Substitutions in a Three-Helix Minibinder against a Bacterial VOC Domain-Containing Protein

Target, a bacterial VOC domain-containing protein: MHSKSNPVVWFEIYVQDMERAKSFYEAVLAIKLCEMPAPTAEMTMEMWSFPMDRETGMNTYGAGGMLVKMEGKSSGVGGTMVYFGCEDCAVEAARAVSHGGILIKEKTSIGEHGFIALVQDTEGNMIGFHSMVCKPSE
Binder, the starting minibinder of 77 residues: SKERKKLIKRLRETFREVFKIYFELGGDIDAFLFMYGRSMSKVYQSGLSEEEIKNIVKSLEKIFKEAKEEVERRRAQ

The binder used its three helices to cover a site on the target built from strands and loops. Much of the site was oily. Target residues Met36, Pro37, Pro39, Met43 and Met45 lay in loops, while Trp10, Met66, Tyr83, Ile110 and Ile116 lay in strands. Charged residues stood around them: Lys73, Lys105 and Arg54 were positive, and Glu112 was negative. In the starting binder, Phe34 on helix 2 touched target Trp10, Tyr83, Ile110, Ile116 and His130, and Leu33 touched target Met66 and Met70. Binder Asp28 and Asp30 formed salt bridges with target Lys105.

Nothing here was measured in a laboratory; the structures and the effects on binding all come from computer models. Each candidate was compared with the parent sequence, the best design so far, and replaced it only if it scored above it.

The first candidate, p.Met40Trp, was predicted to be damaging. Met40, on helix 2 of the binder, had rested against target Met36, whereas Trp40 made no steady contact with the target. Neighbours shifted too: binder Arg38 gained a hydrogen bond to the backbone of target Val9, but Ser41 lost Trp10 and Tyr44 lost Cys34. The large ring probably found no good place in this parent sequence, which was kept.

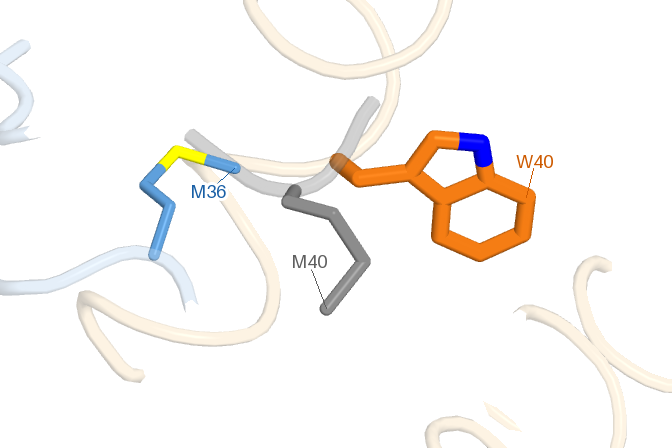
Binder p.Met40Trp near target Met36, with the old side chain in gray, the new one in orange and the target in blue. In every panel, a dashed line is a polar contact in that particular model; some don't hold up in repeat predictions, and the text doesn't count them.

The candidate p.Phe19Trp was predicted to be tolerated, scoring level with the parent sequence, which stayed in place. Residue 19 is on helix 1 of the binder. Both Phe19 and Trp19 lay against target Met43, so one oily aromatic side chain appears to have stood in for another.

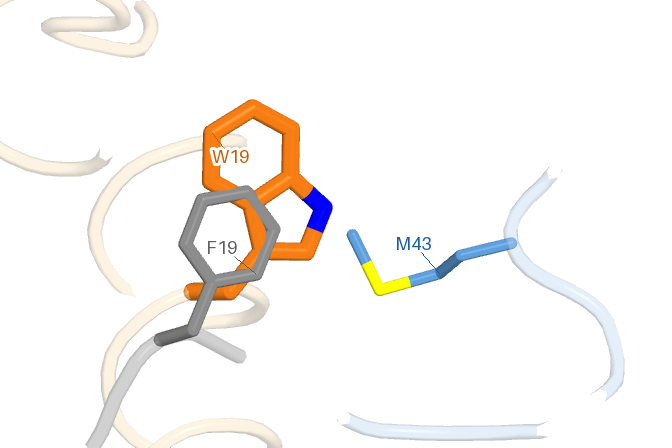
Binder p.Phe19Trp near target Met43.

The candidate p.Met40Trp + p.Ser41Asn + p.Gln45Asn was inferior by the score, and the parent sequence was retained. All three positions are on helix 2. In the parent, Met40 touched target Met36, Ser41 touched Trp10, and Gln45 touched Met52 and hydrogen-bonded to both the side chain and the backbone of Ser49. The candidate's own contacts could not be modelled reliably. Asn is shorter than Gln and may have reached Ser49 less well, but p.Met40Trp alone had already scored below this parent, so the other two changes cannot be judged.

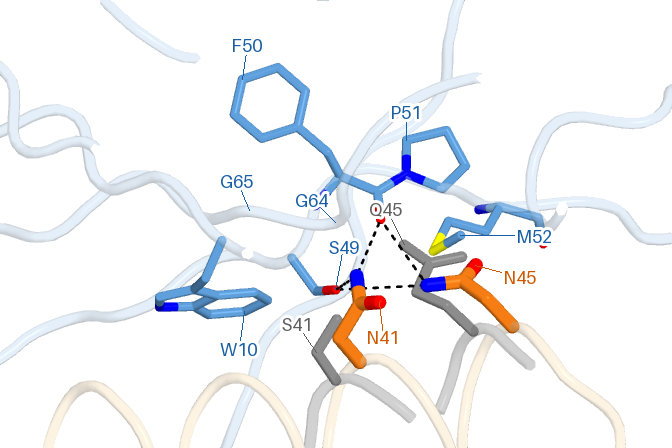
Binder p.Ser41Asn and p.Gln45Asn near target Trp10, Ser49, Phe50, Pro51, Met52, Gly64 and Gly65.

For p.Glu52Tyr, predicted binding was weaker, and the parent sequence stood. Glu52, on helix 3, had formed a salt bridge with target Arg54; Tyr52 made no steady contact. Binder Lys42 gained target Met52, while Met40, Ser41 and Tyr44 lost their contacts with Met36, Trp10 and Cys34. Tyrosine carries no negative charge to pair with Arg54, which probably contributed.

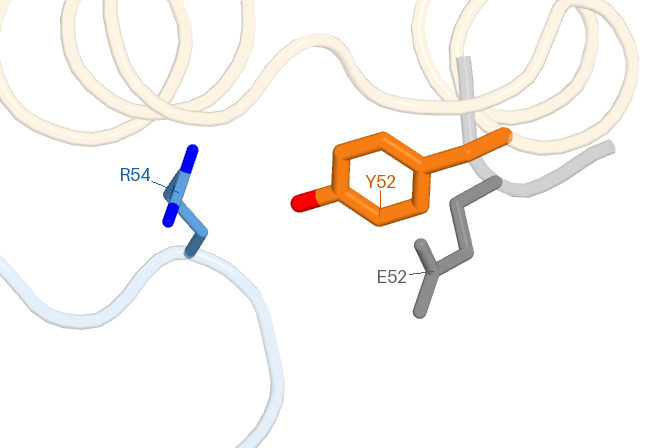
Binder p.Glu52Tyr near target Arg54.

The candidate p.Asp28Val + p.Ala31Ser + p.Arg38Asp was predicted to be severely damaging and was not carried forward. In the parent sequence, Asp28, in the loop before helix 2, made a salt bridge with target Lys105. On helix 2, Ala31 sat at the edge of Ile110 and Ile116, and Arg38 lay against Trp10. No trustworthy contacts were available for the candidate. Valine cannot pair with Lys105, a likely part of the loss, but the three effects cannot be separated.

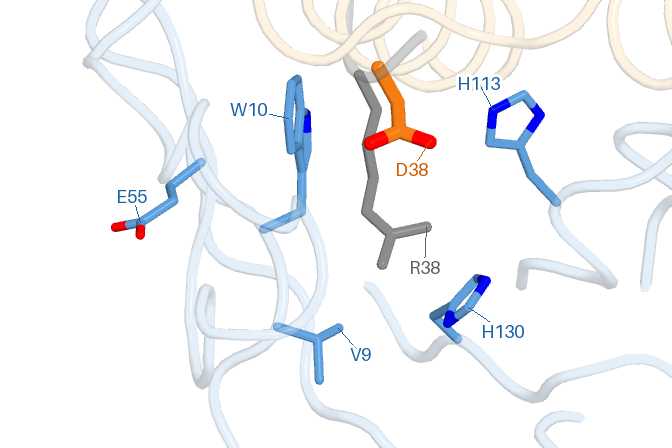
Binder p.Arg38Asp near target Val9, Trp10, Glu55, His113 and His130.

The candidate p.Phe34Ile was neither superior nor inferior by the score, so the parent sequence remained. Ile34 kept the contacts of Phe34 with target Trp10, Tyr83, Ile110 and Ile116 but lost His130. Elsewhere, binder Arg38 gained a hydrogen bond to His130, Ser39 one to His113, and Gln45 one to the backbone of Met52, while Ser41 lost Trp10 and Tyr44 lost Cys34. Isoleucine is also oily, which may be why this pocket accepted it.

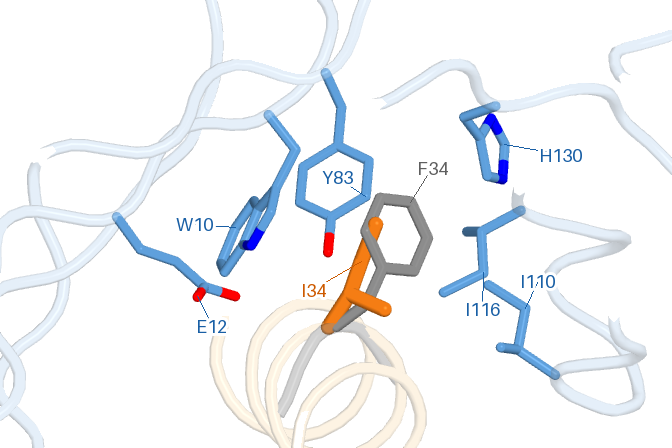
Binder p.Phe34Ile near target Trp10, Glu12, Tyr83, Ile110, Ile116 and His130.

The candidate p.Phe19Asp + p.Phe32Tyr + p.Leu33Arg scored far below the parent sequence, which was kept. Phe19 had touched target Met43, Phe32 had touched Pro39 and Met43, and Leu33 had touched Met66 and Met70. The new contacts could not be modelled with confidence. Two of the changes put a charge where an oily side chain had met methionines, a plausible cause, though the trial does not isolate either.

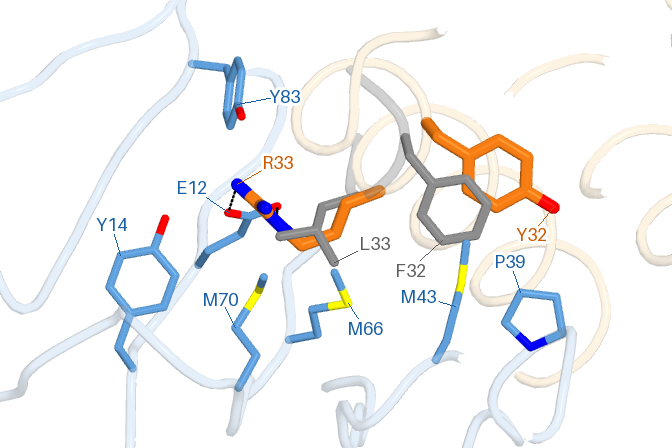
Binder p.Phe32Tyr and p.Leu33Arg near target Glu12, Tyr14, Pro39, Met43, Met66, Met70 and Tyr83.

The candidate p.Leu33Ile + p.Phe34Leu + p.Arg38Glu was predicted to be damaging, leaving the parent sequence unchanged. These helix 2 residues had touched target Met66 and Met70 (Leu33), the pocket from Trp10 to His130 (Phe34), and Trp10 (Arg38). Again the model gave no dependable contacts for the new side chains. The first two changes kept oily character and the third reversed a charge, but the contacts do not show which mattered.

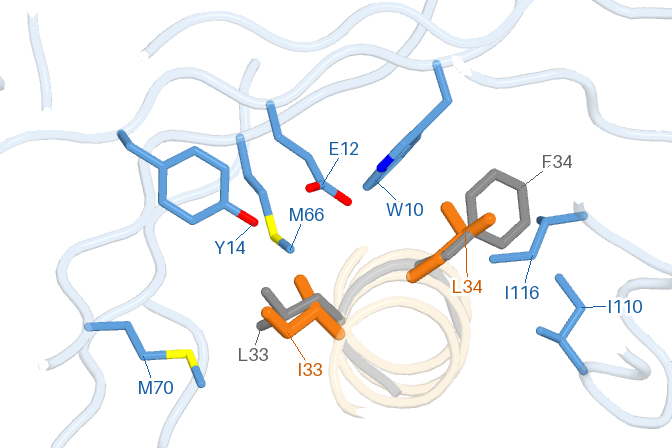
Binder p.Leu33Ile and p.Phe34Leu near target Trp10, Glu12, Tyr14, Met66, Met70, Ile110 and Ile116.

The candidate p.Lys5Glu + p.Thr14Lys + p.Glu17Ser was predicted to be strongly advantageous and became the new parent sequence. All three positions are on helix 1, and none had touched the target steadily. Lys14 now formed a salt bridge with target Glu112 and lay against His113, and Ser17 touched Glu112; Glu5 still made no contact. Binder Leu25 gained Thr108, Leu33 gained Glu12, and Arg38 gained a hydrogen bond to the backbone of Val9, while Ser41 lost Trp10. A positive charge facing Glu112 is a likely benefit, but the three substitutions came together and their shares are unknown.

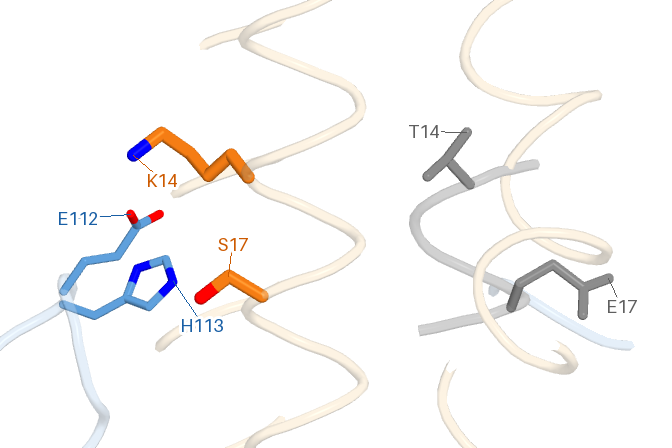
Binder p.Thr14Lys and p.Glu17Ser near target Glu112 and His113, with the old binder laid onto the new pose.

Against this new parent, p.Ser17Asp + p.Tyr44Leu + p.Glu61Pro was predicted to be tolerated, with no real change in score, and was not adopted. Asp17 brought a negative charge close to target Glu112, and Lys14 lost His113. Tyr44 had touched Cys34 and Glu35 and hydrogen-bonded to the backbone of Glu35; Leu44 touched Met36 instead. Residue 61, on helix 3, lost a backbone-to-backbone hydrogen bond with Pro39. Binder Tyr36 gained Met36, and Gln45 gained Pro51 and a hydrogen bond to the backbone of Phe50. These gains may have offset the losses.

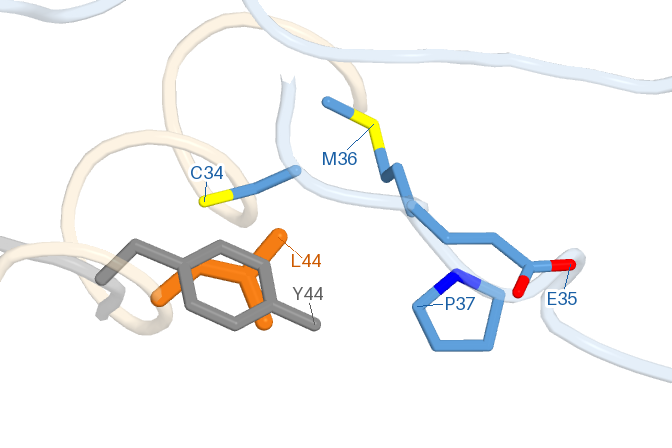
Binder p.Tyr44Leu near target Cys34, Glu35, Met36 and Pro37.

The candidate p.Phe64Met scored neither above nor below the parent sequence, which was retained. On helix 3, Phe64 and Met64 both touched target Pro39, Thr40 and Met43. Both are large and oily, which probably suffices here.

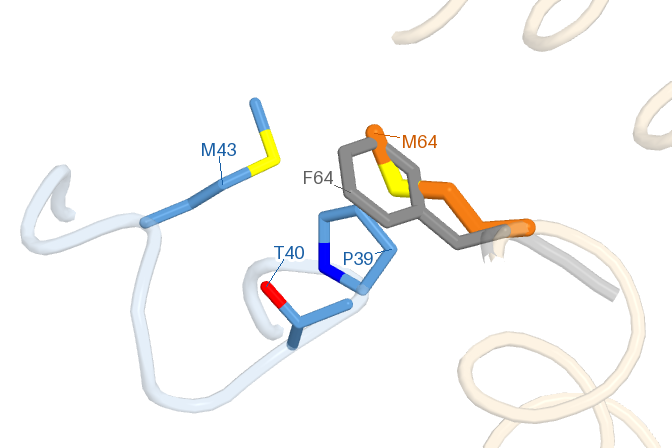
Binder p.Phe64Met near target Pro39, Thr40 and Met43.

For p.Lys14Leu + p.Phe19Tyr + p.Asp28Glu, predicted binding was far weaker, and the parent sequence was kept. Leu14 lost the salt bridge with target Glu112 and the contact with His113. Residue 19 moved from Pro39 to Met43, and Glu28 came near Lys105 without the salt bridge Asp28 had made. The whole binder also shifted: Asp30 lost its salt bridge with Lys105, Ile21 lost Ile110 and Leu25 lost Thr108, while Arg12, Arg16 and Tyr44 gained contacts with Ala38, Thr40 and Met36. Lost charge pairing probably hurt, but its source cannot be pinned to one substitution.

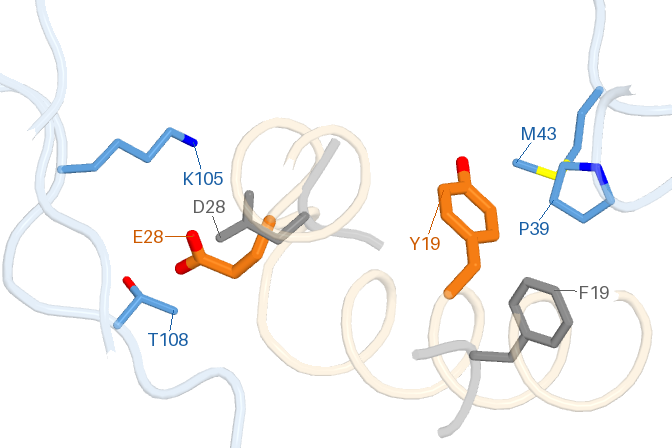
Binder p.Phe19Tyr and p.Asp28Glu near target Pro39, Met43, Lys105 and Thr108.

The candidate p.Glu61Arg was predicted to be tolerated, on a par with the parent sequence, which stayed. The backbone-to-backbone hydrogen bond between binder residue 61 and target Pro39 disappeared, Arg61 merely came near Pro39, and binder Leu60 lost its contact there. The unchanged score suggests that little depended on these contacts in this parent sequence.

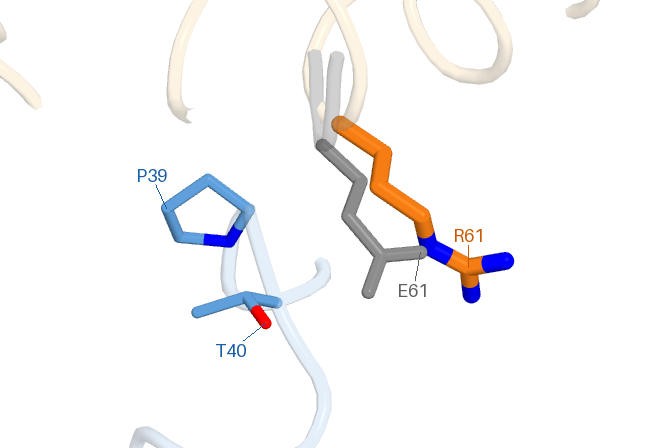
Binder p.Glu61Arg near target Pro39 and Thr40.

The candidate p.Phe19Ser + p.Arg38Leu + p.Ser39Tyr scored below the parent sequence and was set aside. Ser19 lost target Pro39. Leu38 kept Trp10 but lost the hydrogen bond of Arg38 to the backbone of Val9. Tyr39 made no steady contact, where Ser39 had been just within reach of His113. Binder Phe15 gained Pro39 as Leu60 lost it. Leucine's side chain cannot form a hydrogen bond, which may explain part of the result; the rest is not separable.

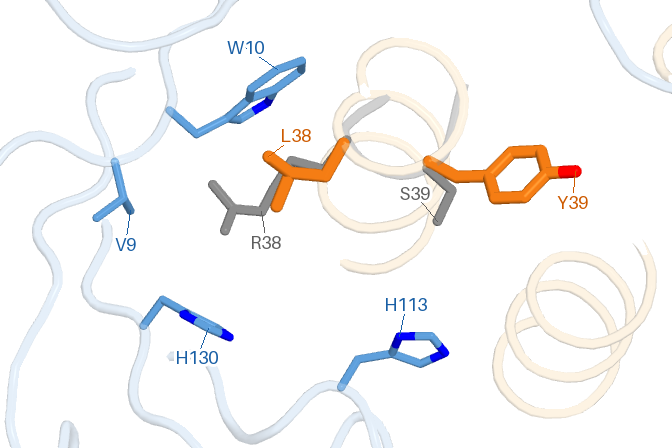
Binder p.Arg38Leu and p.Ser39Tyr near target Val9, Trp10, His113 and His130.

The candidate p.Met40Trp, now made in the parent carrying Glu5, Lys14 and Ser17, was superior by the score and became the new parent sequence. Met40 had touched target Met36; Trp40 touched both Met36 and Pro37. Binder Leu33 lost Glu12 and Leu60 lost Pro39. The broad, oily ring probably gained from covering two oily residues. The same substitution had scored below the starting design, where Trp40 found no steady contact, so its value depended on the surrounding sequence. The contacts do not show why.

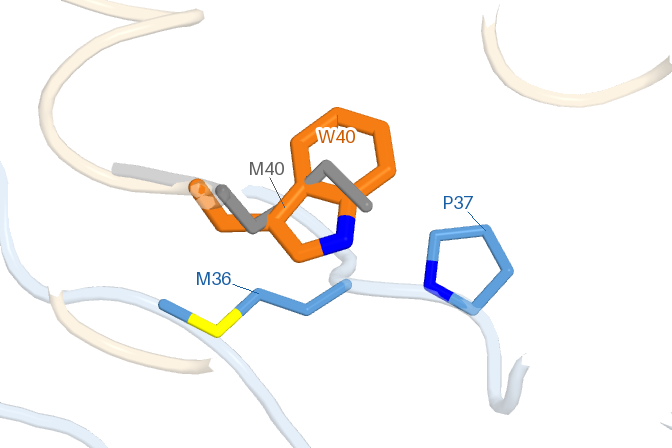
Binder p.Met40Trp near target Met36 and Pro37.

With Trp40 in place, p.Leu60Ala was predicted to be damaging, and the parent sequence was kept. Leu60, on helix 3, had only grazed target Pro39, and Ala60 made no steady contact. Farther away, binder Lys14 lost its salt bridge with Glu112 and Leu33 lost Val68. Alanine is much smaller and may have left a gap, but the direct contact was too slight to explain the result.

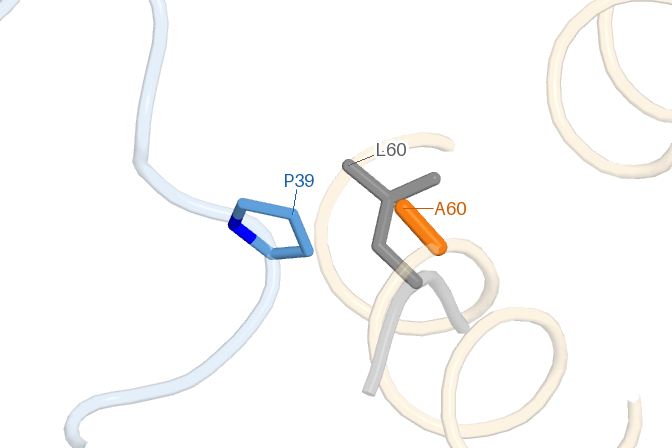
Binder p.Leu60Ala near target Pro39.

The candidate p.Val18Ile was greatly inferior by the score, so the parent sequence stood. Val18, on helix 1, had been only marginally near target His113, and Ile18 had no steady contact. The binder shifted: Lys14 lost Glu112 and His113, and Ser17 lost Glu112, while Arg12, Phe23 and Tyr36 gained Pro37, Met43 and Met36. Isoleucine is slightly larger than valine, and that extra bulk may have disturbed the fit.

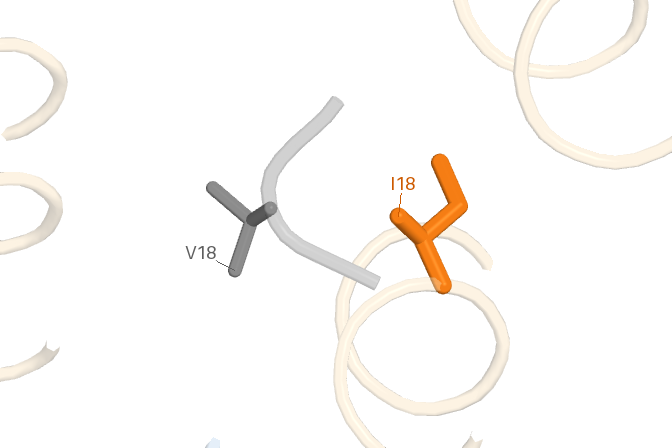
Binder p.Val18Ile, with the old binder laid onto the new pose and no target residue close enough to be drawn.

For p.Leu33Val, predicted binding was weaker, and the parent sequence was retained. Leu33 had touched target Met66, Val68 and Met70; Val33 kept Met66, gained Glu12 and lost the other two. Binder Ile29 gained Met45 and Leu60 gained Pro39. Valine is oily but shorter, and probably filled this patch less well.

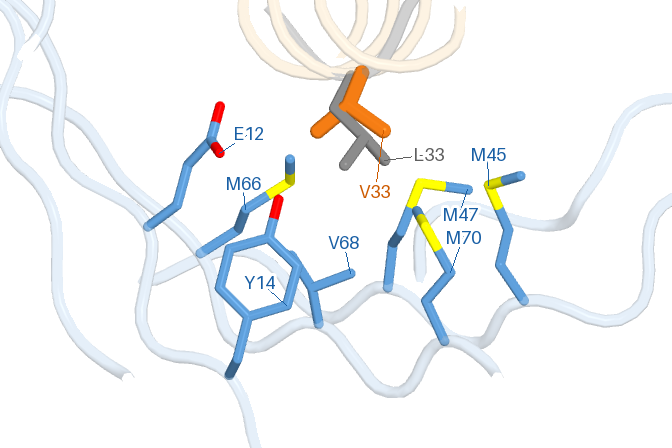
Binder p.Leu33Val near target Glu12, Tyr14, Met45, Met47, Met66, Val68 and Met70.

The candidate p.Tyr22Phe + p.Phe32Trp + p.Phe34Trp scored far below the parent sequence and did not replace it. Tyr22 had touched target Met43, Phe32 had touched Pro39, Met43 and Met45, and Phe34 had filled the pocket from Trp10 to His130. The candidate's contacts could not be modelled reliably. Tryptophan is larger than phenylalanine and may not have fitted, though no single change can be blamed.

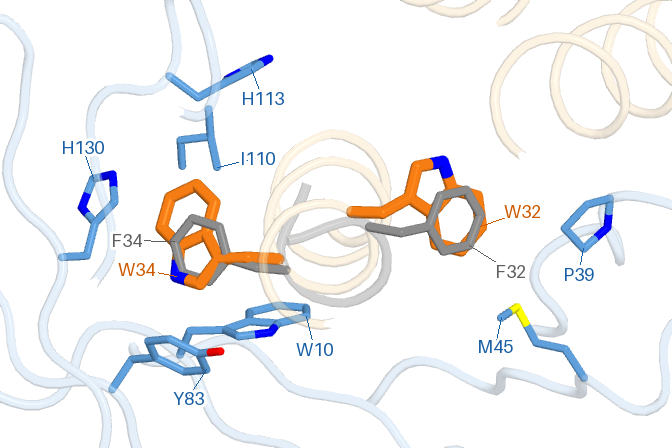
Binder p.Phe32Trp and p.Phe34Trp near target Trp10, Pro39, Met45, Tyr83, Ile110, His113 and His130.

The best design therefore carried p.Lys5Glu + p.Thr14Lys + p.Glu17Ser + p.Met40Trp, and its predicted binding was far stronger than that of the starting design.

Best design: SKEREKLIKRLREKFRSVFKIYFELGGDIDAFLFMYGRSWSKVYQSGLSEEEIKNIVKSLEKIFKEAKEEVERRRAQ

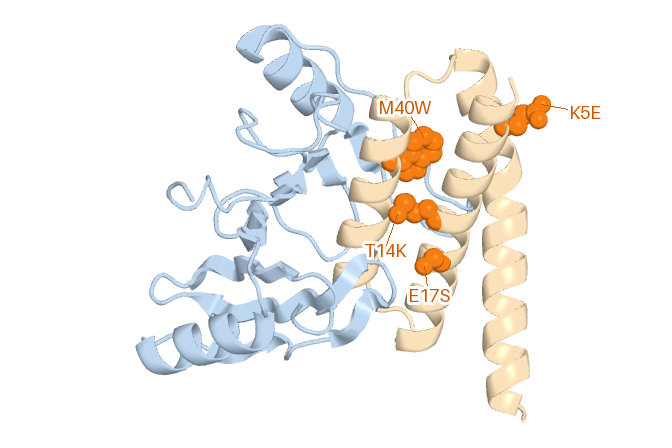
The whole complex, with the target in pale blue, the binder in pale orange and the side chains that differ from the start as orange spheres.

The predictions favor a binder whose helix 2 presents oily side chains to the target's strands and methionine-rich loops. Leucine suited position 33, where valine alone was worse. Phenylalanine suited position 34, where isoleucine was also accepted. Phe32 touched the loop at Pro39, Met43 and Met45, and the groups that altered it did poorly. Position 64 needed a large oily residue, either phenylalanine or methionine. Position 19 accepted tryptophan in the starting design, while aspartate, serine and tyrosine appeared there only in groups that scored lower. Tryptophan at position 40 helped only after the helix 1 changes.

Charges are best matched to their partners: lysine at position 14 for target Glu112, and aspartate at positions 28 and 30 for Lys105, though position 30 was never varied and position 28 only within groups. Arg38 is worth keeping for Trp10 and the backbone of Val9, with the same doubt about grouped changes. Glu52 mattered in the starting design, opposite Arg54. Position 61 was more permissive. What to avoid, on these predictions, is charge against the oily patch, loss of the charge pairs, and changes of size at Val18 or Leu60, which hardly touched the target yet proved sensitive.